User: Which surface of this Bacillales rRNA methyltransferase does the nanobody cover?

Target: MWIKGNGRLISITDESRVKFRTNISKSILDQLNKLAIENNTHVNYLIESGLVAVLSEGFISYNKELRPKDRVQYKTTYDKDLLENVKQFAKQHGLFINDVIEYSVKHINLENIKNSAYRNRVE

Starting nanobody: EVQLVESGGRLVRTGGSLRLSCAASGFSLSPYNMGWFRQAPGKEREVVAAILRSGSITWHADFVKGRFTISRDNAKNTVYLQMNSLKPEDTAVYYCAAGDARKNFVWRENYAYWGQGTQVTVSS

Predicted complex (target, then binder):
């Protein structure tokens, strides 16, 4: 959403994005934060890249007995439709959405990843 | 009447570039995921690239990654495929398709509306 204030355009929200909270392994979040800094990007863009890759494979090999024990609350924004695609994917595989998010980290593709400048333009 | 019409396919040399367009008539593209697919003779139709209805989330097959870029312009009711560094193996009929925004946007099975295709031929 764009509004005009004192002769300039100010973006308040991107309606295609939603805030979503879930519990993610602290160790994985630490790795994602390092990767985000190294690539001038944000953790949510990295997660989205991995999620797209998982959807393209169409299956997930997840061991529920190896679920992390160090999960902490993590809230960020995601593309609304991507999140819905992932929710349906998780349901189809009998998994929680955070299982899919954590699994996706090993599938992150850094080529063409959105960066901090992109975020300032649209969020 | 609802139609998807691809255009821009032609003969190009190896290493060349080409931009395909897919225009919708009779309906709006904006509620749909969009995809580009290709089919070479004797092969199955395969997904090349896909884009969510927001336009900000895309997927590209590994065999075109770094060379092809999908985009959409909902105001023009059009989807594009920019094709760079073309190779002879890119020779195929290219199709655009629209799919339910709530379904996995990379899977061919989730695309219900298809264009008639445009021929791309890449010469040695």
């Amino acid at each position: 959403m764009w509004i005009k204030g004192n002769g300039r355009l100010i973006s308040i929200t991107d309606e295609s994005r939603v805030k979503f909270r879930t519990n993610i392994s602290k160790s994985i979040l630490d790795q994602l934060n390092k990767l985000a800094i190294e690539n001038n990007t944000h953790v949510n863009y990295l997660i989205e890249s991995g999620l797209v890759a998982v959807l393209s494979e169409g299956f997930i090999s997840y061991n529920k007995e190896l679920r992390p024990k160090d999960r902490v609350q993590y809230k960020t924004t995601y593309d609304k439709d991507l999140l819905e695609n992932v929710k349906q994917f998780a349901k189809q595989h009998g998994l929680f959405i955070n299982d899919v998010i954590e699994y996706s980290v090993k599938h992150i593709n850094l080529e063409n990843i959105k960066n901090s400048a992109y975020r300032n333009r649209v969020e | 009447e609802v139609q998807l019409v691809e255009s821009g396919g032609r003969l190009v040399r190896t290493g060349g570039s080409l931009r395909l367009s897919c225009a919708a008539s009779g309906f709006s593209l904006s509620p749909y995921n969009m995809g580009w697919f290709r089919q070479a003779p004797g092969k199955e139709r395969e997904v090349v690239a896909a884009i969510l209805r927001s336009g900000s989330i895309t997927w590209h097959a590994d065999f075109v990654k770094g060379r092809f870029t999908i985009s959409r312009d909902n105001a023009k009711n059009t989807v594009y495929l920019q094709m760079n560094s073309l190779k002879p193996e890119d020779t195929a009929v290219y199709y655009c398709a629209a799919g339910d925004a709530r379904k996995n946007f990379v899977w061919r099975e989730n695309y219900a509306y298809w264009g008639q295709g445009t021929q791309v031929t890449v010469s040695s």

Expert: A mostly helical patch. Numbering each chain sequentially, CDR2 meets target E48, V52, S56, D79, D81 and L82, while CDR3 reaches target L55, S56 and N85. Every structure and outcome here is a computed prediction, not a measurement.

User: Binder F105 packs against target V52 and makes a backbone hydrogen bond to N85. What does F105→R do to affinity?

Expert: It is predicted to lower it. No reliable pose emerges; a charge probably suits this nonpolar spot poorly.

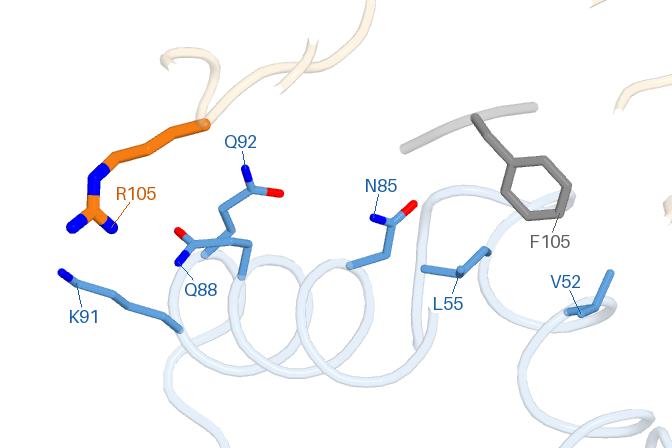
F105→R overlaid on the parent's pose near target V52 and N85, with the old side chain gray, the new orange and target residues blue. Throughout, dashed lines are the polar contacts of just the one model drawn; the text counts only contacts that most of the models share.

User: Binder S54 hydrogen-bonds to target D79, and I57 rests on target E48, D79 and L82. Summarise the consequence of S54→G/I57→L.

Expert: Reduced predicted binding, with uncertain placement. Either the missing hydroxyl or the altered branching could be responsible.

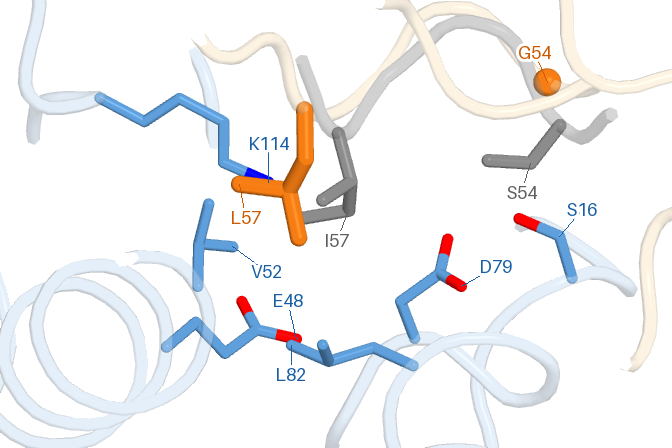
S54→G/I57→L near target E48, D79 and L82.

User: Binder V106 touches target S56. Is V106→I an improvement?

Expert: Yes, a predicted improvement, making this mutant the parent for further substitutions. Isoleucine contacts both target L55 and S56, its extra carbon probably filling spare room.

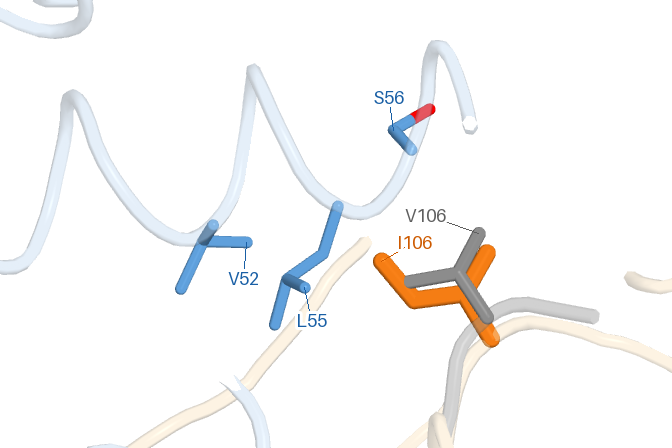
V106→I near target L55 and S56.

User: Binder W107 lies against target G58. Would W107→Q make binding worse or better?

Expert: Far better, as modelled, and it becomes the parent. Glutamine only grazes target residues 55 to 58. Binder N104 and F105 gain packing on target L55, though I57 loses some contacts. Removing the bulky ring may let CDR3 settle.

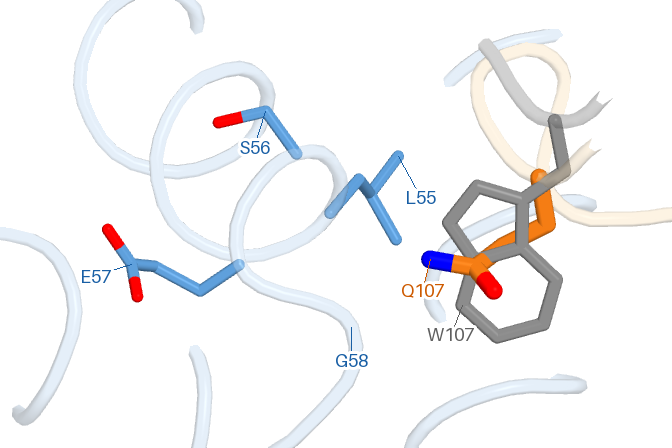
W107→Q near target L55, S56, E57 and G58.

User: Binder S56 now hydrogen-bonds to target D79 and makes a backbone bond to K114. How does S56→F affect recognition?

Expert: Predicted recognition suffers. Phenylalanine keeps the backbone bond and meets target R121 but loses D79; the ring may be too bulky for these polar surroundings.

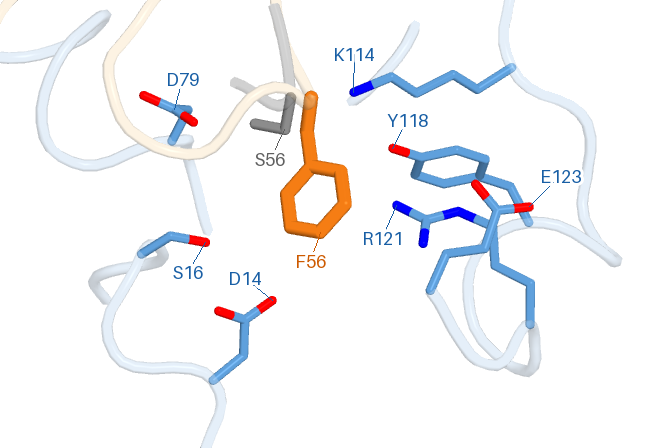
S56→F near target D79, K114 and R121.

User: Binder L52 sits against target D81 and L82, and K103 has a backbone bond to target N85. What does L52→K/K103→T do to affinity?

Expert: It sharply lowers predicted affinity, leaving no dependable pose. Burying lysine could be costly, but neither substitution is tested alone.

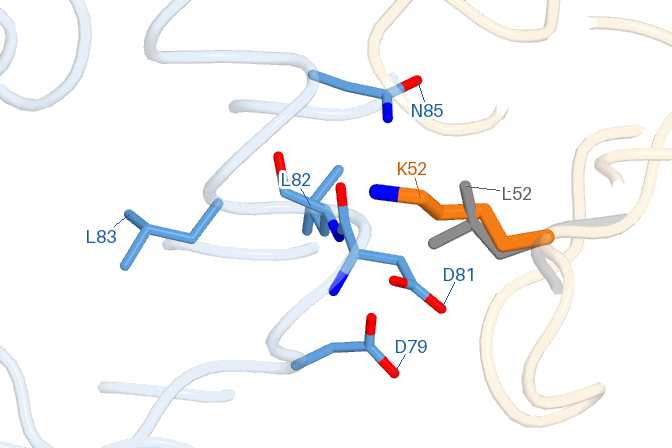
L52→K overlaid on the parent's pose near target D81 and L82.

User: Binder N33 brushes target N85, and R102 skims target E84, N85 and Q88. Summarise N33→A/R102→S.

Expert: Enhanced predicted binding, so both enter the parent. A33 makes no consistent contact, while S102 gains a backbone bond to target Q88. Binder R53 adds one to target D81, and I57 regains target E48 and L82, although a few other contacts go. Smaller side chains may seat better, but the credit cannot be divided.

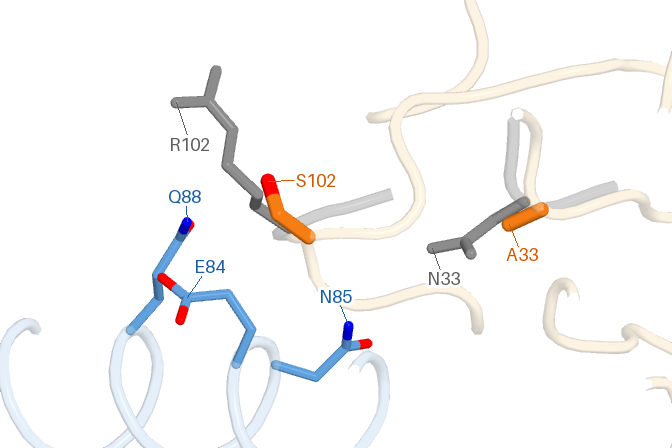
N33→A/R102→S near target E84, N85 and Q88.

User: In this parent, F105 retains its backbone bond to target N85. Is F105→N an improvement?

Expert: No, a large predicted regression. Asparagine contacts target N85 and hydrogen-bonds to Q88, but the binder shifts, losing hydrogen bonds to target D79 and D81. The ring may help hold the binding orientation.

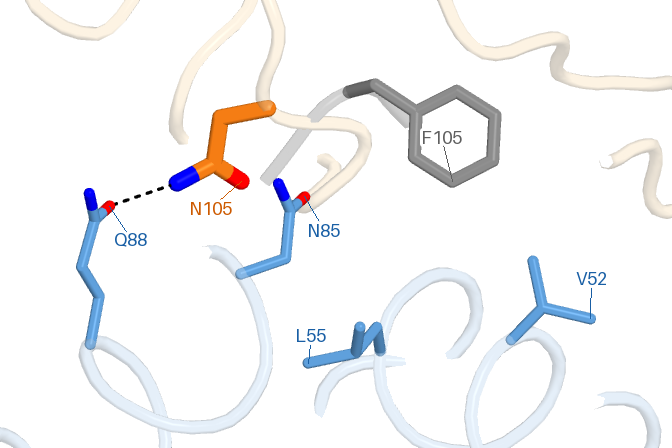
F105→N near target N85 and Q88.

User: Binder S54 bonds to target D79, and A101 makes a backbone bond to target N85. Would S54→A/A101→G be worse or better?

Expert: Far worse, in the prediction. A54 hardly reaches target S16 and D79. G101 keeps its bond, but backbone bonds to target D81 and K114 disappear. A lost hydroxyl and a looser loop could both contribute.

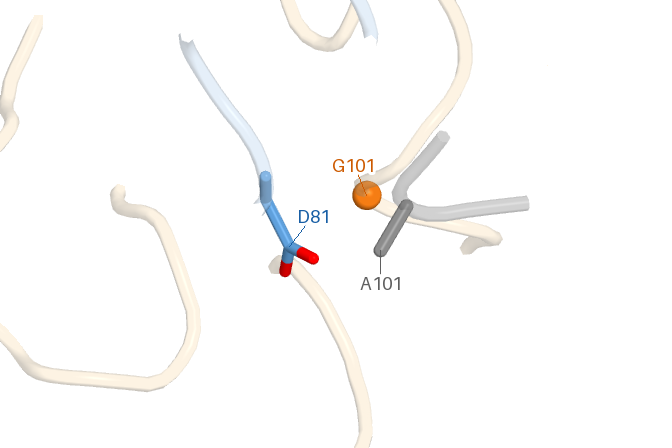
A101→G near target D81.

User: Binder I57 contacts target E48, D79 and L82, and A101 bonds to target N85. How does I57→N/A101→Q affect recognition?

Expert: Modelled recognition suffers greatly, and no trustworthy pose remains. Lost nonpolar packing at 57 or crowding at 101 might explain it.

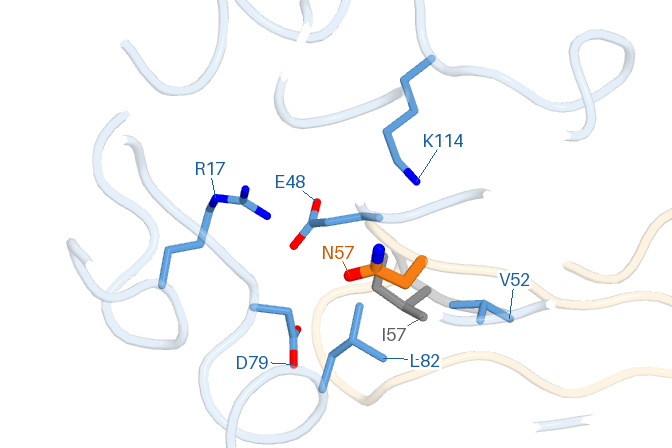
I57→N near target E48, D79 and L82.

User: What does F105→R do to affinity in the current parent, where F105 has that backbone bond to target N85?

Expert: It lowers expected affinity steeply, again without a clear pose. Arginine could offer the same backbone, so the ring's shape or nonpolar character probably matters.

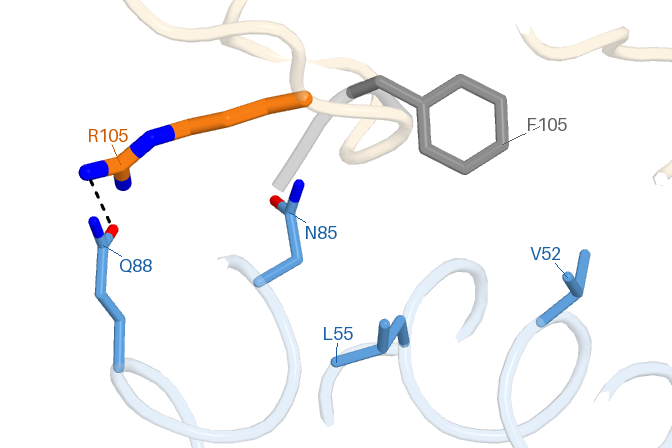
F105→R near target V52, L55 and N85.

User: Summarise S54→R, which replaces the serine bonded to target D79.

Expert: Reduced predicted binding. Arginine leans on target S16 instead of pairing with D79, and binder I57 loses target E48. A short hydrogen-bond donor seems to fit better than a long, charged one.

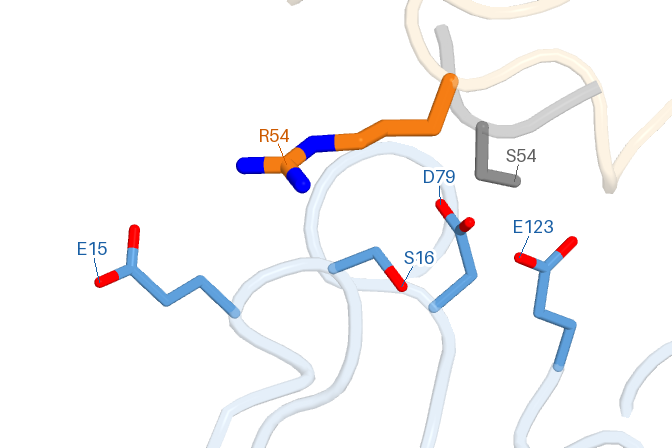
S54→R near target S16 and D79.

User: Binder S56 now has just its backbone bond to target K114. Is S56→N an improvement?

Expert: No; computed binding is about the same, and the parent stays. Asparagine keeps that bond and adds one to target Y118, suggesting that a small polar residue is tolerated. The contacts don't explain why the extra bond brings no gain.

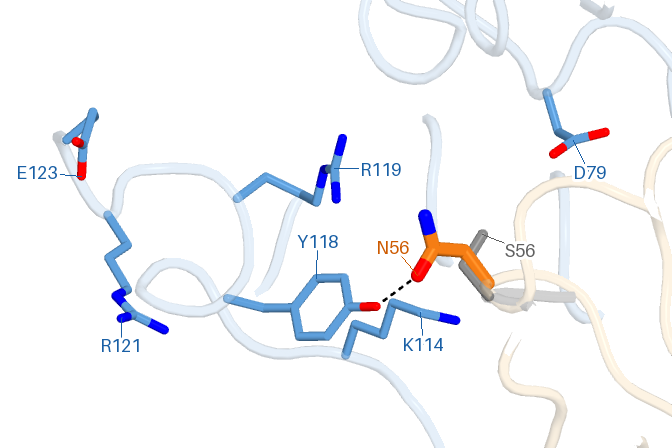
S56→N near target K114 and Y118.

User: Binder A101 has its backbone bond to target N85. Would A101→G alone be worse or better?

Expert: Worse, as predicted. That bond survives, but binder R53 loses some contact with target D81, and binder S56 loses target K114, perhaps because glycine loosens the loop. The drop is smaller than with S54→A included, implying that the serine matters too.

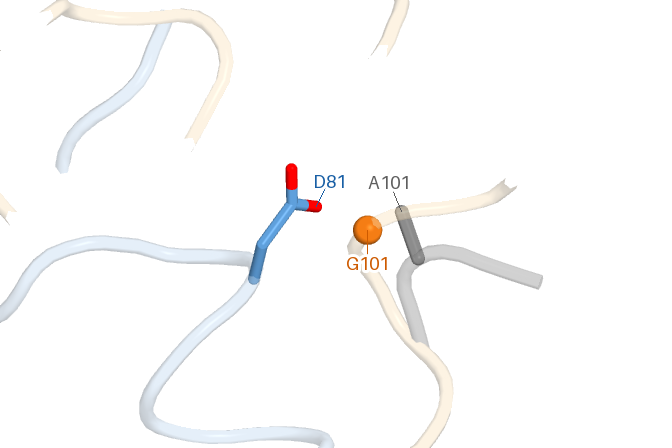
A101→G beside target D81.

User: Binder I106 packs against target L55 and S56, while Q107 only brushes those and G58. How does I106→W/Q107→W affect recognition?

Expert: Predicted recognition suffers badly, with no settled placement. Two large rings may overcrowd this edge.

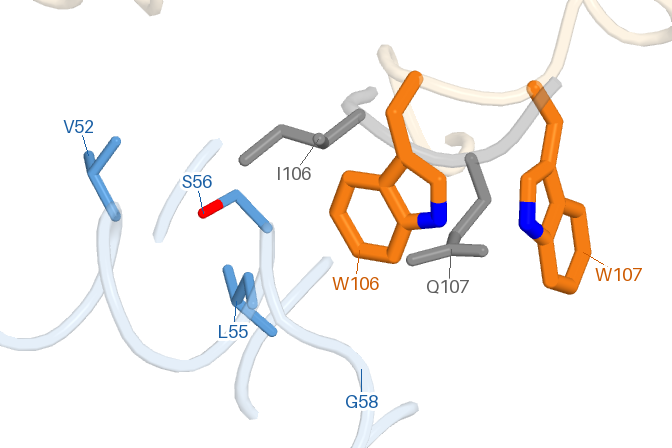
I106→W/Q107→W near target L55, S56 and G58.

User: Binder R53 holds target D81 through a salt bridge, packing and a backbone bond, close to the target's like-charged K80. Binder K103 has a backbone bond to target N85. What does R53→K/K103→N do to affinity?

Expert: It greatly lowers predicted affinity, and the pose is unresolved. Lysine keeps the charge, so arginine's shape may matter, or the fault may lie at 103.

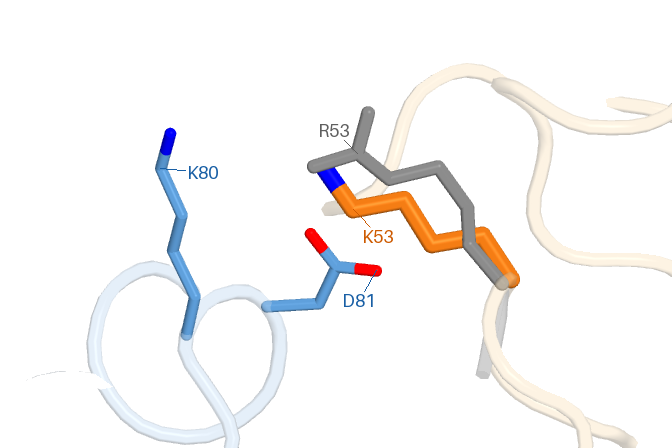
R53→K overlaid on the parent's pose near target K80 and D81.

User: Binder L52 rests on target D81 and L82, and Q107 skims target L55, S56 and G58. Summarise L52→R/Q107→R.

Expert: Greatly reduced predicted binding, without a convincing pose. Both mutants with a positive charge at 52 fare badly, hinting at a nonpolar preference, though each carries another substitution.

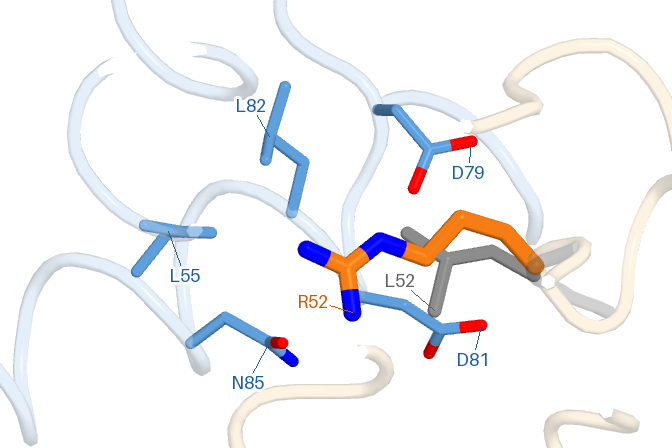
L52→R overlaid on the parent's pose near target D81 and L82.

User: Binder I106 contacts target L55 and S56. Is I106→W alone an improvement?

Expert: No, a large predicted regression, with no reliable placement even when Q107 is retained. The space apparently accommodates isoleucine better than valine but cannot take tryptophan.

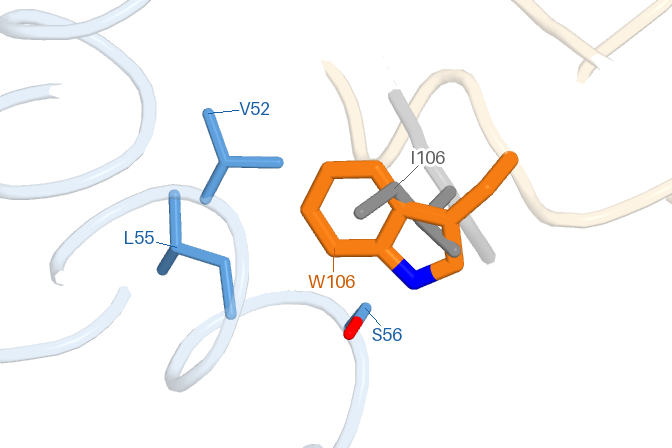
I106→W near target V52, L55 and S56.

User: Which design ranks best overall?

Expert: The N33→A/R102→S/V106→I/W107→Q mutant, predicted to bind far better than the start and with a confidently modelled interface.

Its sequence: EVQLVESGGRLVRTGGSLRLSCAASGFSLSPYAMGWFRQAPGKEREVVAAILRSGSITWHADFVKGRFTISRDNAKNTVYLQMNSLKPEDTAVYYCAAGDASKNFIQRENYAYWGQGTQVTVSS

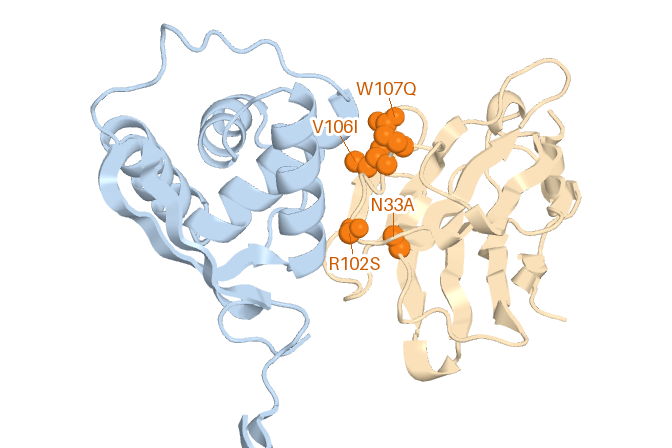
The whole complex, with the target pale blue, the binder pale orange and side chains that differ from the start as orange spheres.

User: What does this target want from a binder?

Expert: In CDR2, the predictions favor nonpolar L52 and I57 around target L82, R53 paired with target D81, and a small hydroxyl at 54 for target D79. The evidence for 52, 53 and 57 comes from paired substitutions. Binder position 56 accepts serine or asparagine. Binder W59 covers target V52 and S56, and framework K65 forms a salt bridge with target E111, though neither is varied.

In CDR3, they favor backbone bonds to target N85 and Q88, with alanine at 101, phenylalanine at 105, and serine at 102 together with CDR1's A33. Binder N104 and a medium-sized nonpolar residue at 106 cover target L55, and glutamine is preferred to tryptophan at 107. The predictions argue against arginine at 54, arginine or asparagine at 105, glycine at 101, and large rings at 56 or 106.